The target is an AIG2 family protein from Oceanococcus atlanticus.

Target sequence: MWHIEVTSAFLCPVSRLIYFAYGSNMAAARLGARIRDIRNLGLAHLPGHRLTFEQRSELDGSGKCDASPTGQAQDQVIGVLWDIPAEEIHVLDGFEGPGYRRASVWLQRERDCVCGEIYLARERHADVLPWHWYKHHVLFGARENRLPDSYIAHIAQATHNVDPDAARSAREMAIYA

Starting binder: MVRLRVNSRRDRSAALELSKWLFENGVPGPWFEPDPDDPDAFELRVPAAAYTDEIERRAADRFGGYFERVDR

Predicted complex (target, then binder):
Amino acid sequence: MWHIEVTSAFLCPVSRLIYFAYGSNMAAARLGARIRDIRNLGLAHLPGHRLTFEQRSELDGSGKCDASPTGQAQDQVIGVLWDIPAEEIHVLDGFEGPGYRRASVWLQRERDCVCGEIYLARERHADVLPWHWYKHHVLFGARENRLPDSYIAHIAQATHNVDPDAARSAREMAIYA
Amino acid sequence: MVRLRVNSRRDRSAALELSKWLFENGVPGPWFEPDPDDPDAFELRVPAAAYTDEIERRAADRFGGYFERVDR
Repeated sequence: MWHIEVTSAFLCPVSRLIYFAYGSNMAAARLGARIRDIRNLGLAHLPGHRLTFEQRSELDGSGKCDASPTGQAQDQVIGVLWDIPAEEIHVLDGFEGPGYRRASVWLQRERDCVCGEIYLARERHADVLPWHWYKHHVLFGARENRLPDSYIAHIAQATHNVDPDAARSAREMAIYA
Repeated sequence: MVRLRVNSRRDRSAALELSKWLFENGVPGPWFEPDPDDPDAFELRVPAAAYTDEIERRAADRFGGYFERVDR
């Protein structure tokens, strides 16, 4: 915990919040390019939900991640808890766009539970597929954070489309070089 | 999903405590957001299969007067 004293004539400490990333923002390089001062708090599980690519991008029609509810306690989405400055959530709202809602959710850790902010698809589209480079971002973050091998394999096996925009594909694939 | 409206007077603490209690009592993945149509409320979503009559009764006993079911 950072020790805060009122040194500038009674200012409050910078507030922070917990953000649960389960898609491309599990990759530190991708999230860190978007918002400042991120701290990785480790993994959490969202029970009763399944990872899908059913959020249709308004930009290009491709599938983005959703934590789709199933109501089955054995189903879970695994992701990364990020501690971020509270004001940075509004920057993330801009990047996620109107196709996502932001909500608060209870998440399971090894020894406790924690409430964090999550982005969920407003509408789900079972017939859309992610671009190959988007799936690569999700896989990169999952491997970087050592999500379980079986979970990573499941993501890797998901069907994707090869993005016909070669320049965009090259740019997206290069961020980890 | 079962939808519950939680009267909060723009304070998320009631939604937070109800959702935490539900989670601790076996309701998987409860989540909530501000009610877009009522600035003094939150909407809480829980899976219908886990929101049994027993859970609803216990929630009402503990949190009565702070929430109502709105998906019917």

All structures and binding effects described here came from computation, not measurement.

The first trial put glutamine in place of the binder's Phe32, a strand residue that lay against the target's Ser104 and Cys115 and shared a backbone hydrogen bond with Ser104. The variant was far inferior by the score, and no reliable binding arrangement emerged. A flexible, polar side chain probably could not supply the ring's packing beside the paired strands.

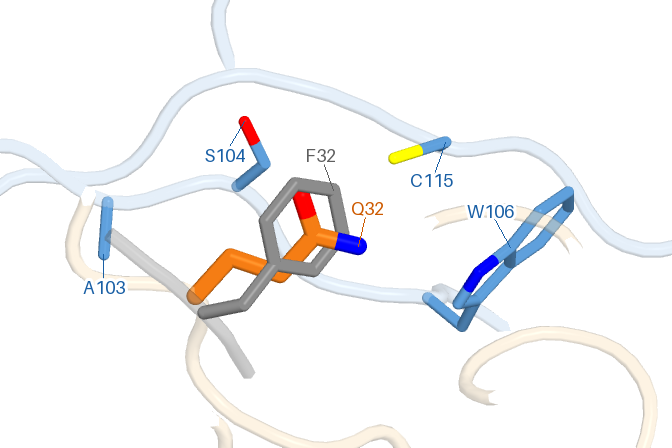
Glutamine at binder position 32, overlaid on the parent pose near target Ser104 and Cys115, with the old side chain gray, the new one orange and target residues blue. Only one of the repeated predictions is pictured each time, with dashes for its possible hydrogen bonds; only those that persist from model to model count as bonds in the text.

Next came isoleucine in place of Glu43, a binder strand residue with no steady target contact. This was computed to be favorable, and the variant became the parent sequence. Ile43 made no lasting contact either, so the gain may have been indirect, perhaps because isoleucine suits strands.

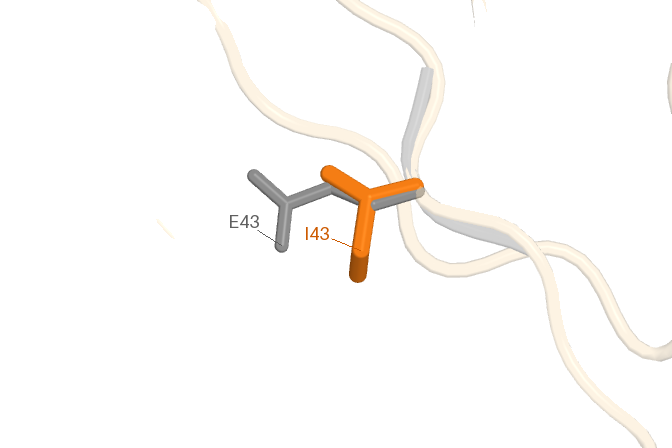
Isoleucine in place of Glu43, with no target residue close enough to draw.

The third trial combined glutamine in place of Ser19, glycine in place of Pro28 and leucine in place of Glu33. Ser19, in the binder's first helix, had hydrogen-bonded to target Trp106. Pro28, in a loop, had touched target Pro47, Gly48 and Ala73, while Glu33, in a strand, had formed a salt bridge with target Arg101. The variant was much less likely to bind, by the model, and could not be placed reliably. Glycine may have loosened the loop, but no change was isolated.

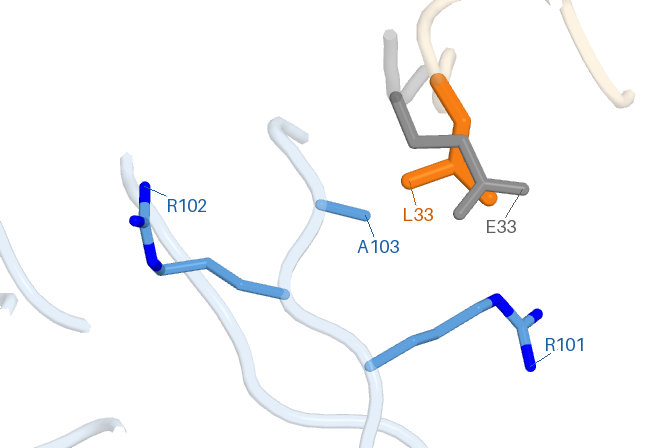
Leucine in place of Glu33, beside target Arg101, Arg102 and Ala103.

Another trial put arginine in place of both Lys20 and Pro28, and leucine in place of Phe23. From the helix, Lys20 had leaned on target Trp106, and Phe23 had nestled among target Pro47, Trp106, Leu107, Gln108 and Cys113. Together the changes were expected to reduce affinity greatly, and the pose became uncertain. Leucine may have underfilled the ring's broad site, though the arginines could also have contributed.

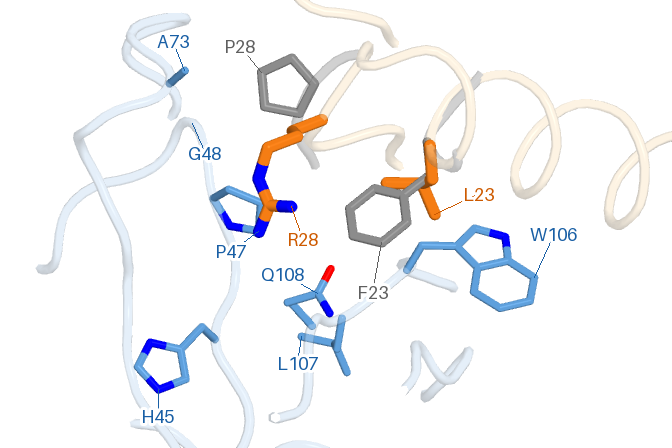
Leucine at 23 and arginine at 28, overlaid on the parent pose near target Pro47, Ala73 and Trp106.

The fifth trial tested tryptophan in place of Phe23, asparagine in place of Phe32 and valine in place of Arg45, a binder strand residue close to the like-charged target Arg101. This was computed to be strongly unfavorable, with no dependable pose. Any relief from repulsion was perhaps outweighed by altering both interface phenylalanines.

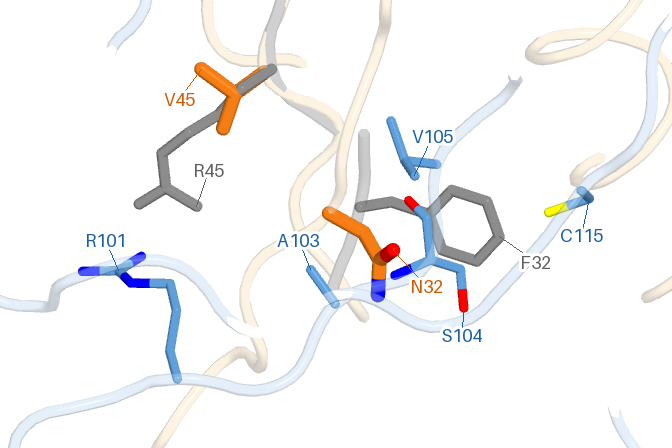
Asparagine at 32 and valine at 45, overlaid on the parent pose near target Arg101, Ser104 and Cys115.

Then came methionine in place of Leu16, isoleucine in place of Trp31 and alanine in place of Glu33, the partner of Arg101. Leu16, in the helix, had touched target Trp106 and Cys115, and Trp31, in a strand, had covered target Arg101, Ala103, Val105 and Leu120. The variant was about level by the score, so the parent sequence stayed. Met16 kept both contacts and added a backbone hydrogen bond to Trp106. Ile31 met target His49, Val105 and Leu120, and Ala33 touched Ala103. These positions seemed adaptable, although gains and losses may have cancelled.

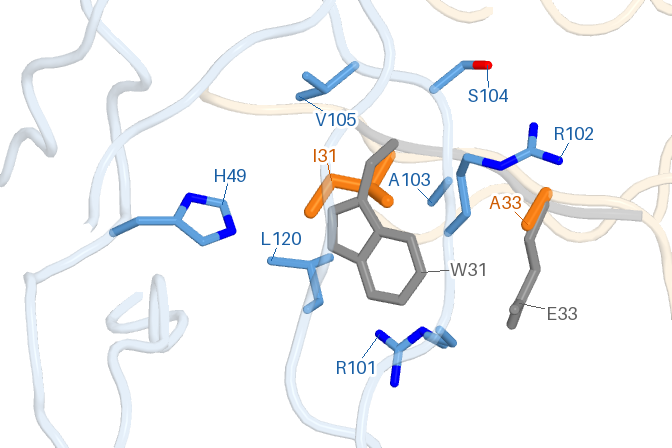
Isoleucine at 31 and alanine at 33, near target His49, Ala103, Val105 and Leu120.

The seventh trial put asparagine in place of Asp11, a binder loop residue without steady target contact, along with alanine in place of Ser19 and arginine in place of Lys20, both neighbors of target Trp106. The variant was less likely to bind, by the model. Asn11 remained free of the target, Arg20 still rested on Trp106, and binder Leu16 gained a contact with target Leu11. Ala19 only grazed Trp106, so the missing hydroxyl was one possible cause.

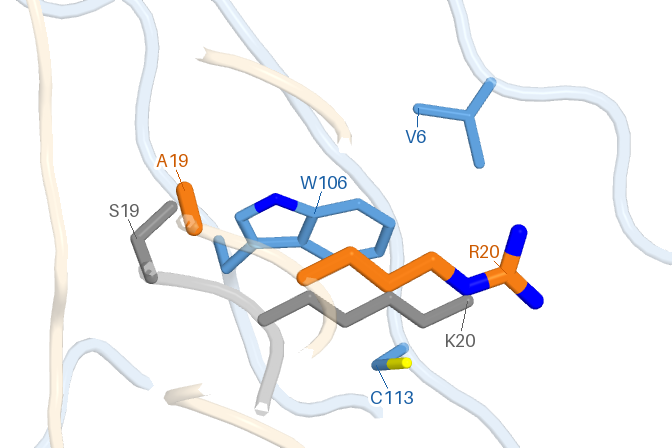
Arginine at 20 and alanine at 19, near target Trp106 and Cys113.

Tryptophan in place of Lys20 was then tested alone, where the lysine had lain along target Trp106. It was expected to reduce affinity sharply, and no convincing complex formed. The rigid double ring may have been too bulky for a spot that accommodated slender side chains.

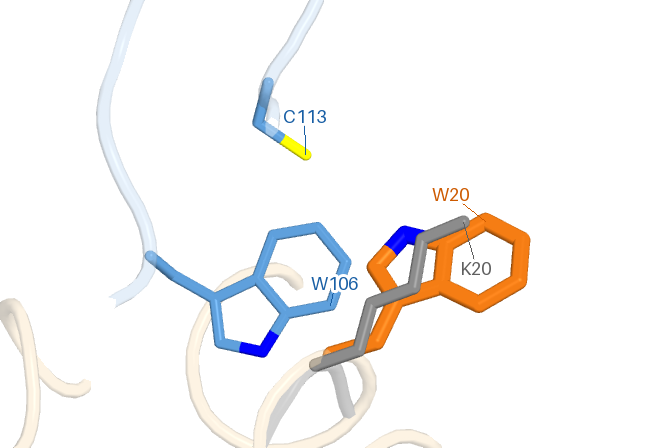
Tryptophan at 20, overlaid on the parent pose beside target Trp106 and Cys113.

The ninth trial brought proline in place of Ser19, methionine in place of Phe23 and tyrosine in place of Phe32. The first two originals had touched target Trp106, and the third Ser104 and Cys115. The result was far inferior by the score and lacked a trustworthy pose. Proline tends to disrupt helices, but either phenylalanine change could also have mattered.

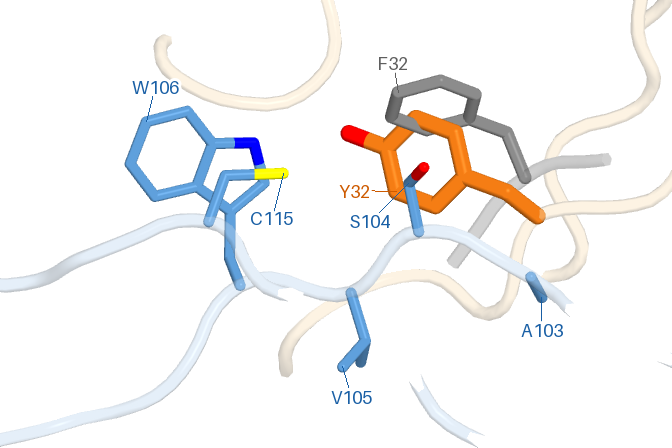
Tyrosine at 32, overlaid on the parent pose near target Ser104 and Cys115.

The next trial put isoleucine in place of Met1, which had only brushed target Pro69, with arginine in place of Lys20 and leucine in place of Phe23, both against target Trp106. The combination was computed to be very unfavorable and again gave no reliable placement. Since a pose had survived Arg20 in the seventh trial, Leu23 was the likelier cause.

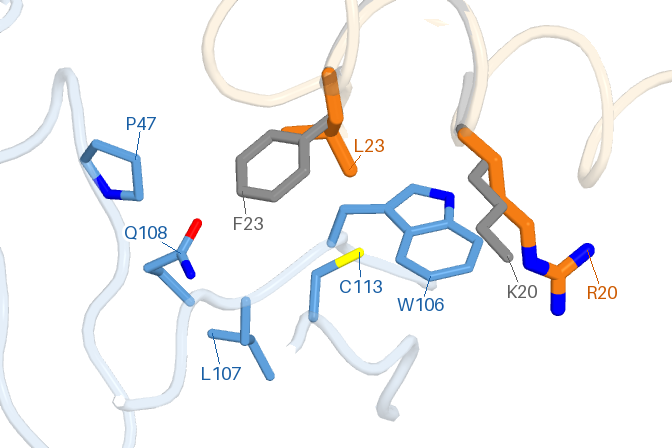
Leucine at 23 and arginine at 20, overlaid on the parent pose near target Pro47, Trp106 and Cys113.

The eleventh trial used leucine in place of Arg12, alanine in place of Pro28 and proline in place of Glu33. Arg12, in a binder loop, had bonded to target Ser104 and Glu117, while Pro28 had met the target's Pro47 region and Glu33 its Arg101. Binding became much less likely, by the model. The binder shifted, and none of the new residues held a steady contact. Binder Pro30 lost its backbone bond to Trp106, and Trp31 left Arg101 and Ala103. Proline may have distorted the strand, though it was not tested alone.

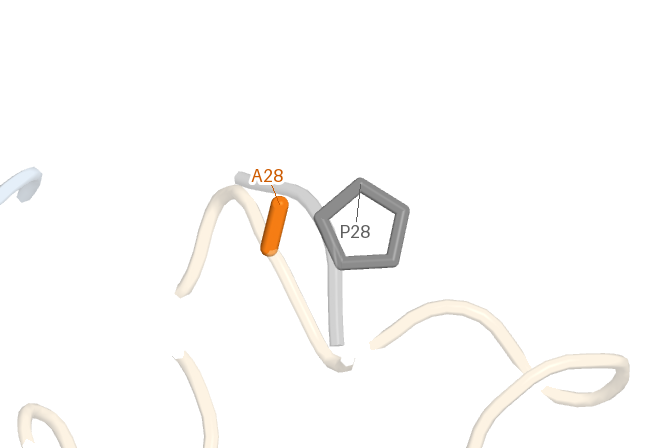
Alanine in place of Pro28, with the old binder overlaid on the new pose and no target residue close enough to draw.

Tyrosine in place of Phe23 followed, adding just a hydroxyl to the ring set among target Pro47, Trp106, Leu107, Gln108 and Cys113. This variant was far inferior by the score. Tyr23 hydrogen-bonded to Gln108, and binder Leu16 and Gly29 gained backbone bonds. However, the ring lost Leu107, and binder Pro30 lost its bond and packing with Trp106. Accommodating the hydroxyl may have upset a close fit.

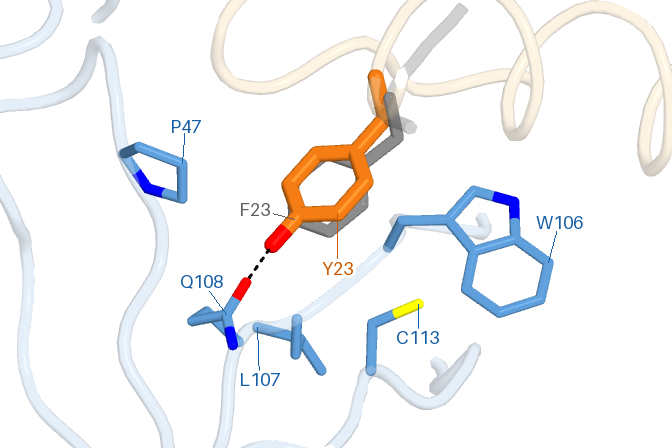
Tyrosine in place of Phe23, among target Pro47, Trp106, Leu107, Gln108 and Cys113.

The thirteenth trial put threonine in place of Gly29, a binder loop residue that skimmed target Leu46, Pro47, His49, Val105 and Trp106. A large reduction in affinity was expected. Thr29 pressed against the first four and hydrogen-bonded to the Pro47 backbone, but Phe23 lost Leu107 and Pro30 came away from Trp106. The added side chain probably acted as a wedge.

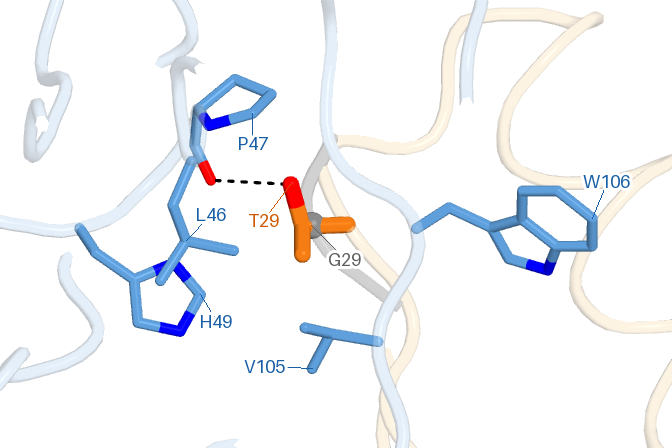
Threonine in place of Gly29, near target Leu46, Pro47, His49, Val105 and Trp106.

Next was lysine in place of Glu17, a binder helix residue with no steady target contact. The variant was more likely to bind, by the model, and became the parent sequence. Lys17 also stayed clear of the target. Elsewhere, binder Leu16, Phe32 and Pro34 gained contacts with target Leu11, Ser8 and Phe10, respectively, while Arg12 lost its bonds and Glu33 kept only its salt bridge. The charge reversal may have acted indirectly, but the contacts did not explain how.

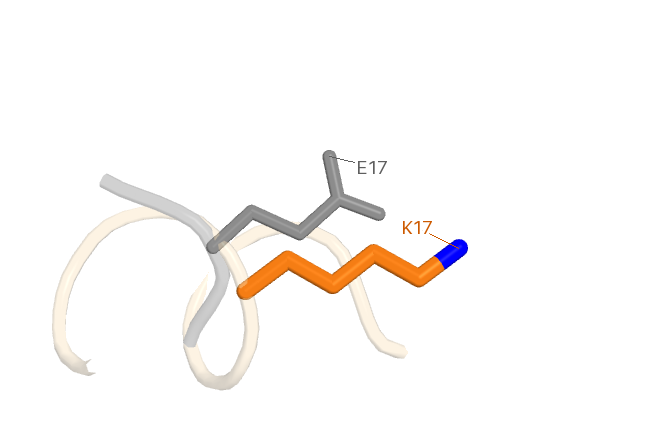
Lysine in place of Glu17, with no target residue close enough to draw.

Valine in place of Glu33 then removed that salt bridge to target Arg101. The change was computed to be roughly neutral and was not kept. Val33 touched target Ala103 instead, suggesting that a small nonpolar contact could substitute for the charge pair.

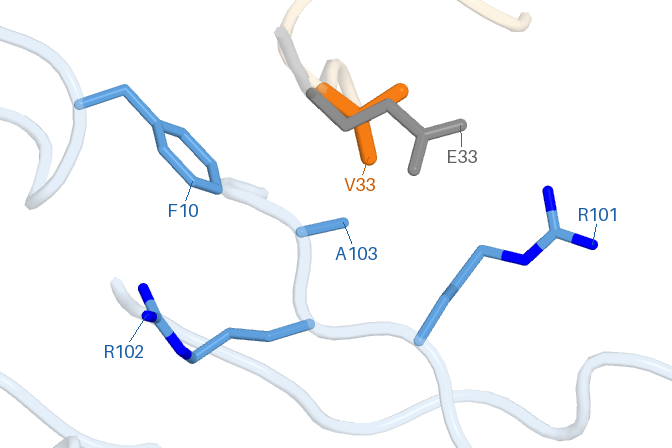
Valine in place of Glu33, near target Phe10, Arg101 and Ala103.

The sixteenth trial combined lysine in place of Leu16, phenylalanine in place of Trp31 and tyrosine in place of Arg45. Leu16 had touched target Leu11, Trp106 and Cys115, Trp31 had spanned Arg101, Ala103, Val105 and Leu120, and Arg45 had sat near Arg101. The changes were expected to enhance affinity and were carried forward. Lys16 kept Trp106 and Cys115 and added a backbone bond to Trp106. Phe31 met target Pro69, Val105 and Leu120, while Tyr45 lay against Arg101 and hydrogen-bonded to it. Binder Gly29 gained a backbone bond to target Pro47, although Ser19 and Pro30 lost their bonds to Trp106. Replacing repulsion with attraction at Arg101 plausibly helped, but no single change could be credited.

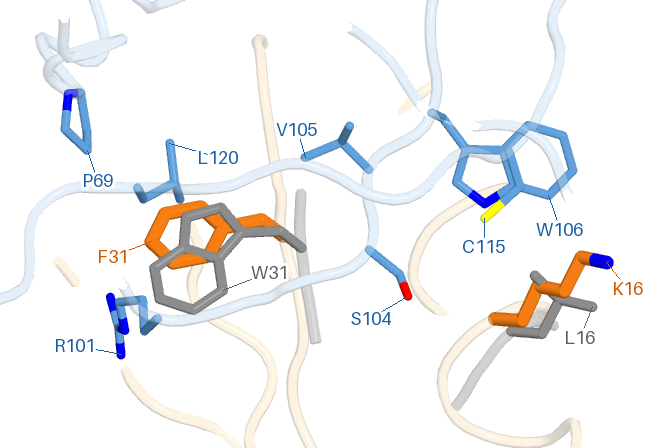
Phenylalanine at 31 and lysine at 16, near target Pro69, Val105, Trp106, Cys115 and Leu120.

That variant, carrying Lys16, Lys17, Phe31, Ile43 and Tyr45, was the best overall. It was far superior to the start by the score, with a confidently predicted interface.

Final binder: MVRLRVNSRRDRSAAKKLSKWLFENGVPGPFFEPDPDDPDAFILYVPAAAYTDEIERRAADRFGGYFERVDR

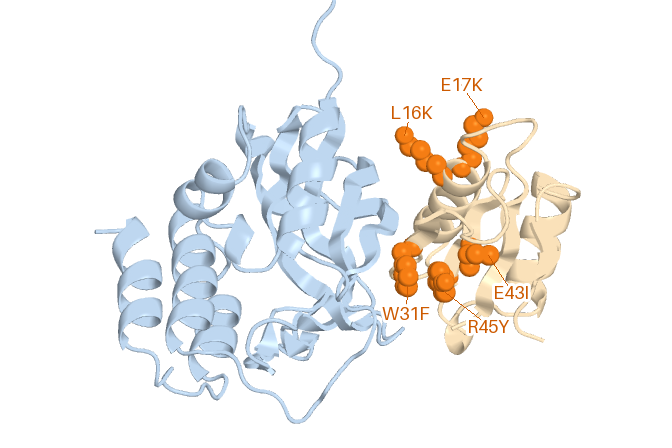
The whole final complex, with the target pale blue, the binder pale orange and the changed side chains as orange spheres.

For this target, the predictions favored phenylalanine at binder position 23, against target Pro47 and Trp106, and at 32, where the backbone paired with target Ser104. Between them, they favored keeping Pro28 and the tiny Gly29 beside target Pro47. Long, flexible side chains at 16 and 20 suited Trp106, and a hydrophobic residue at 31 covered Val105 and Leu120. Near target Arg101, the best design used tyrosine at 45, while 33 accepted glutamate or valine. Away from direct contact, Lys17 and Ile43 each helped.

The predictions argued against replacing Phe23 or Phe32, adding bulk at 20 or 29 and, less certainly, putting proline into the contacting helix or strand. Extra contacts at 23 and 29 did not pay off when they came with a poorer fit nearby.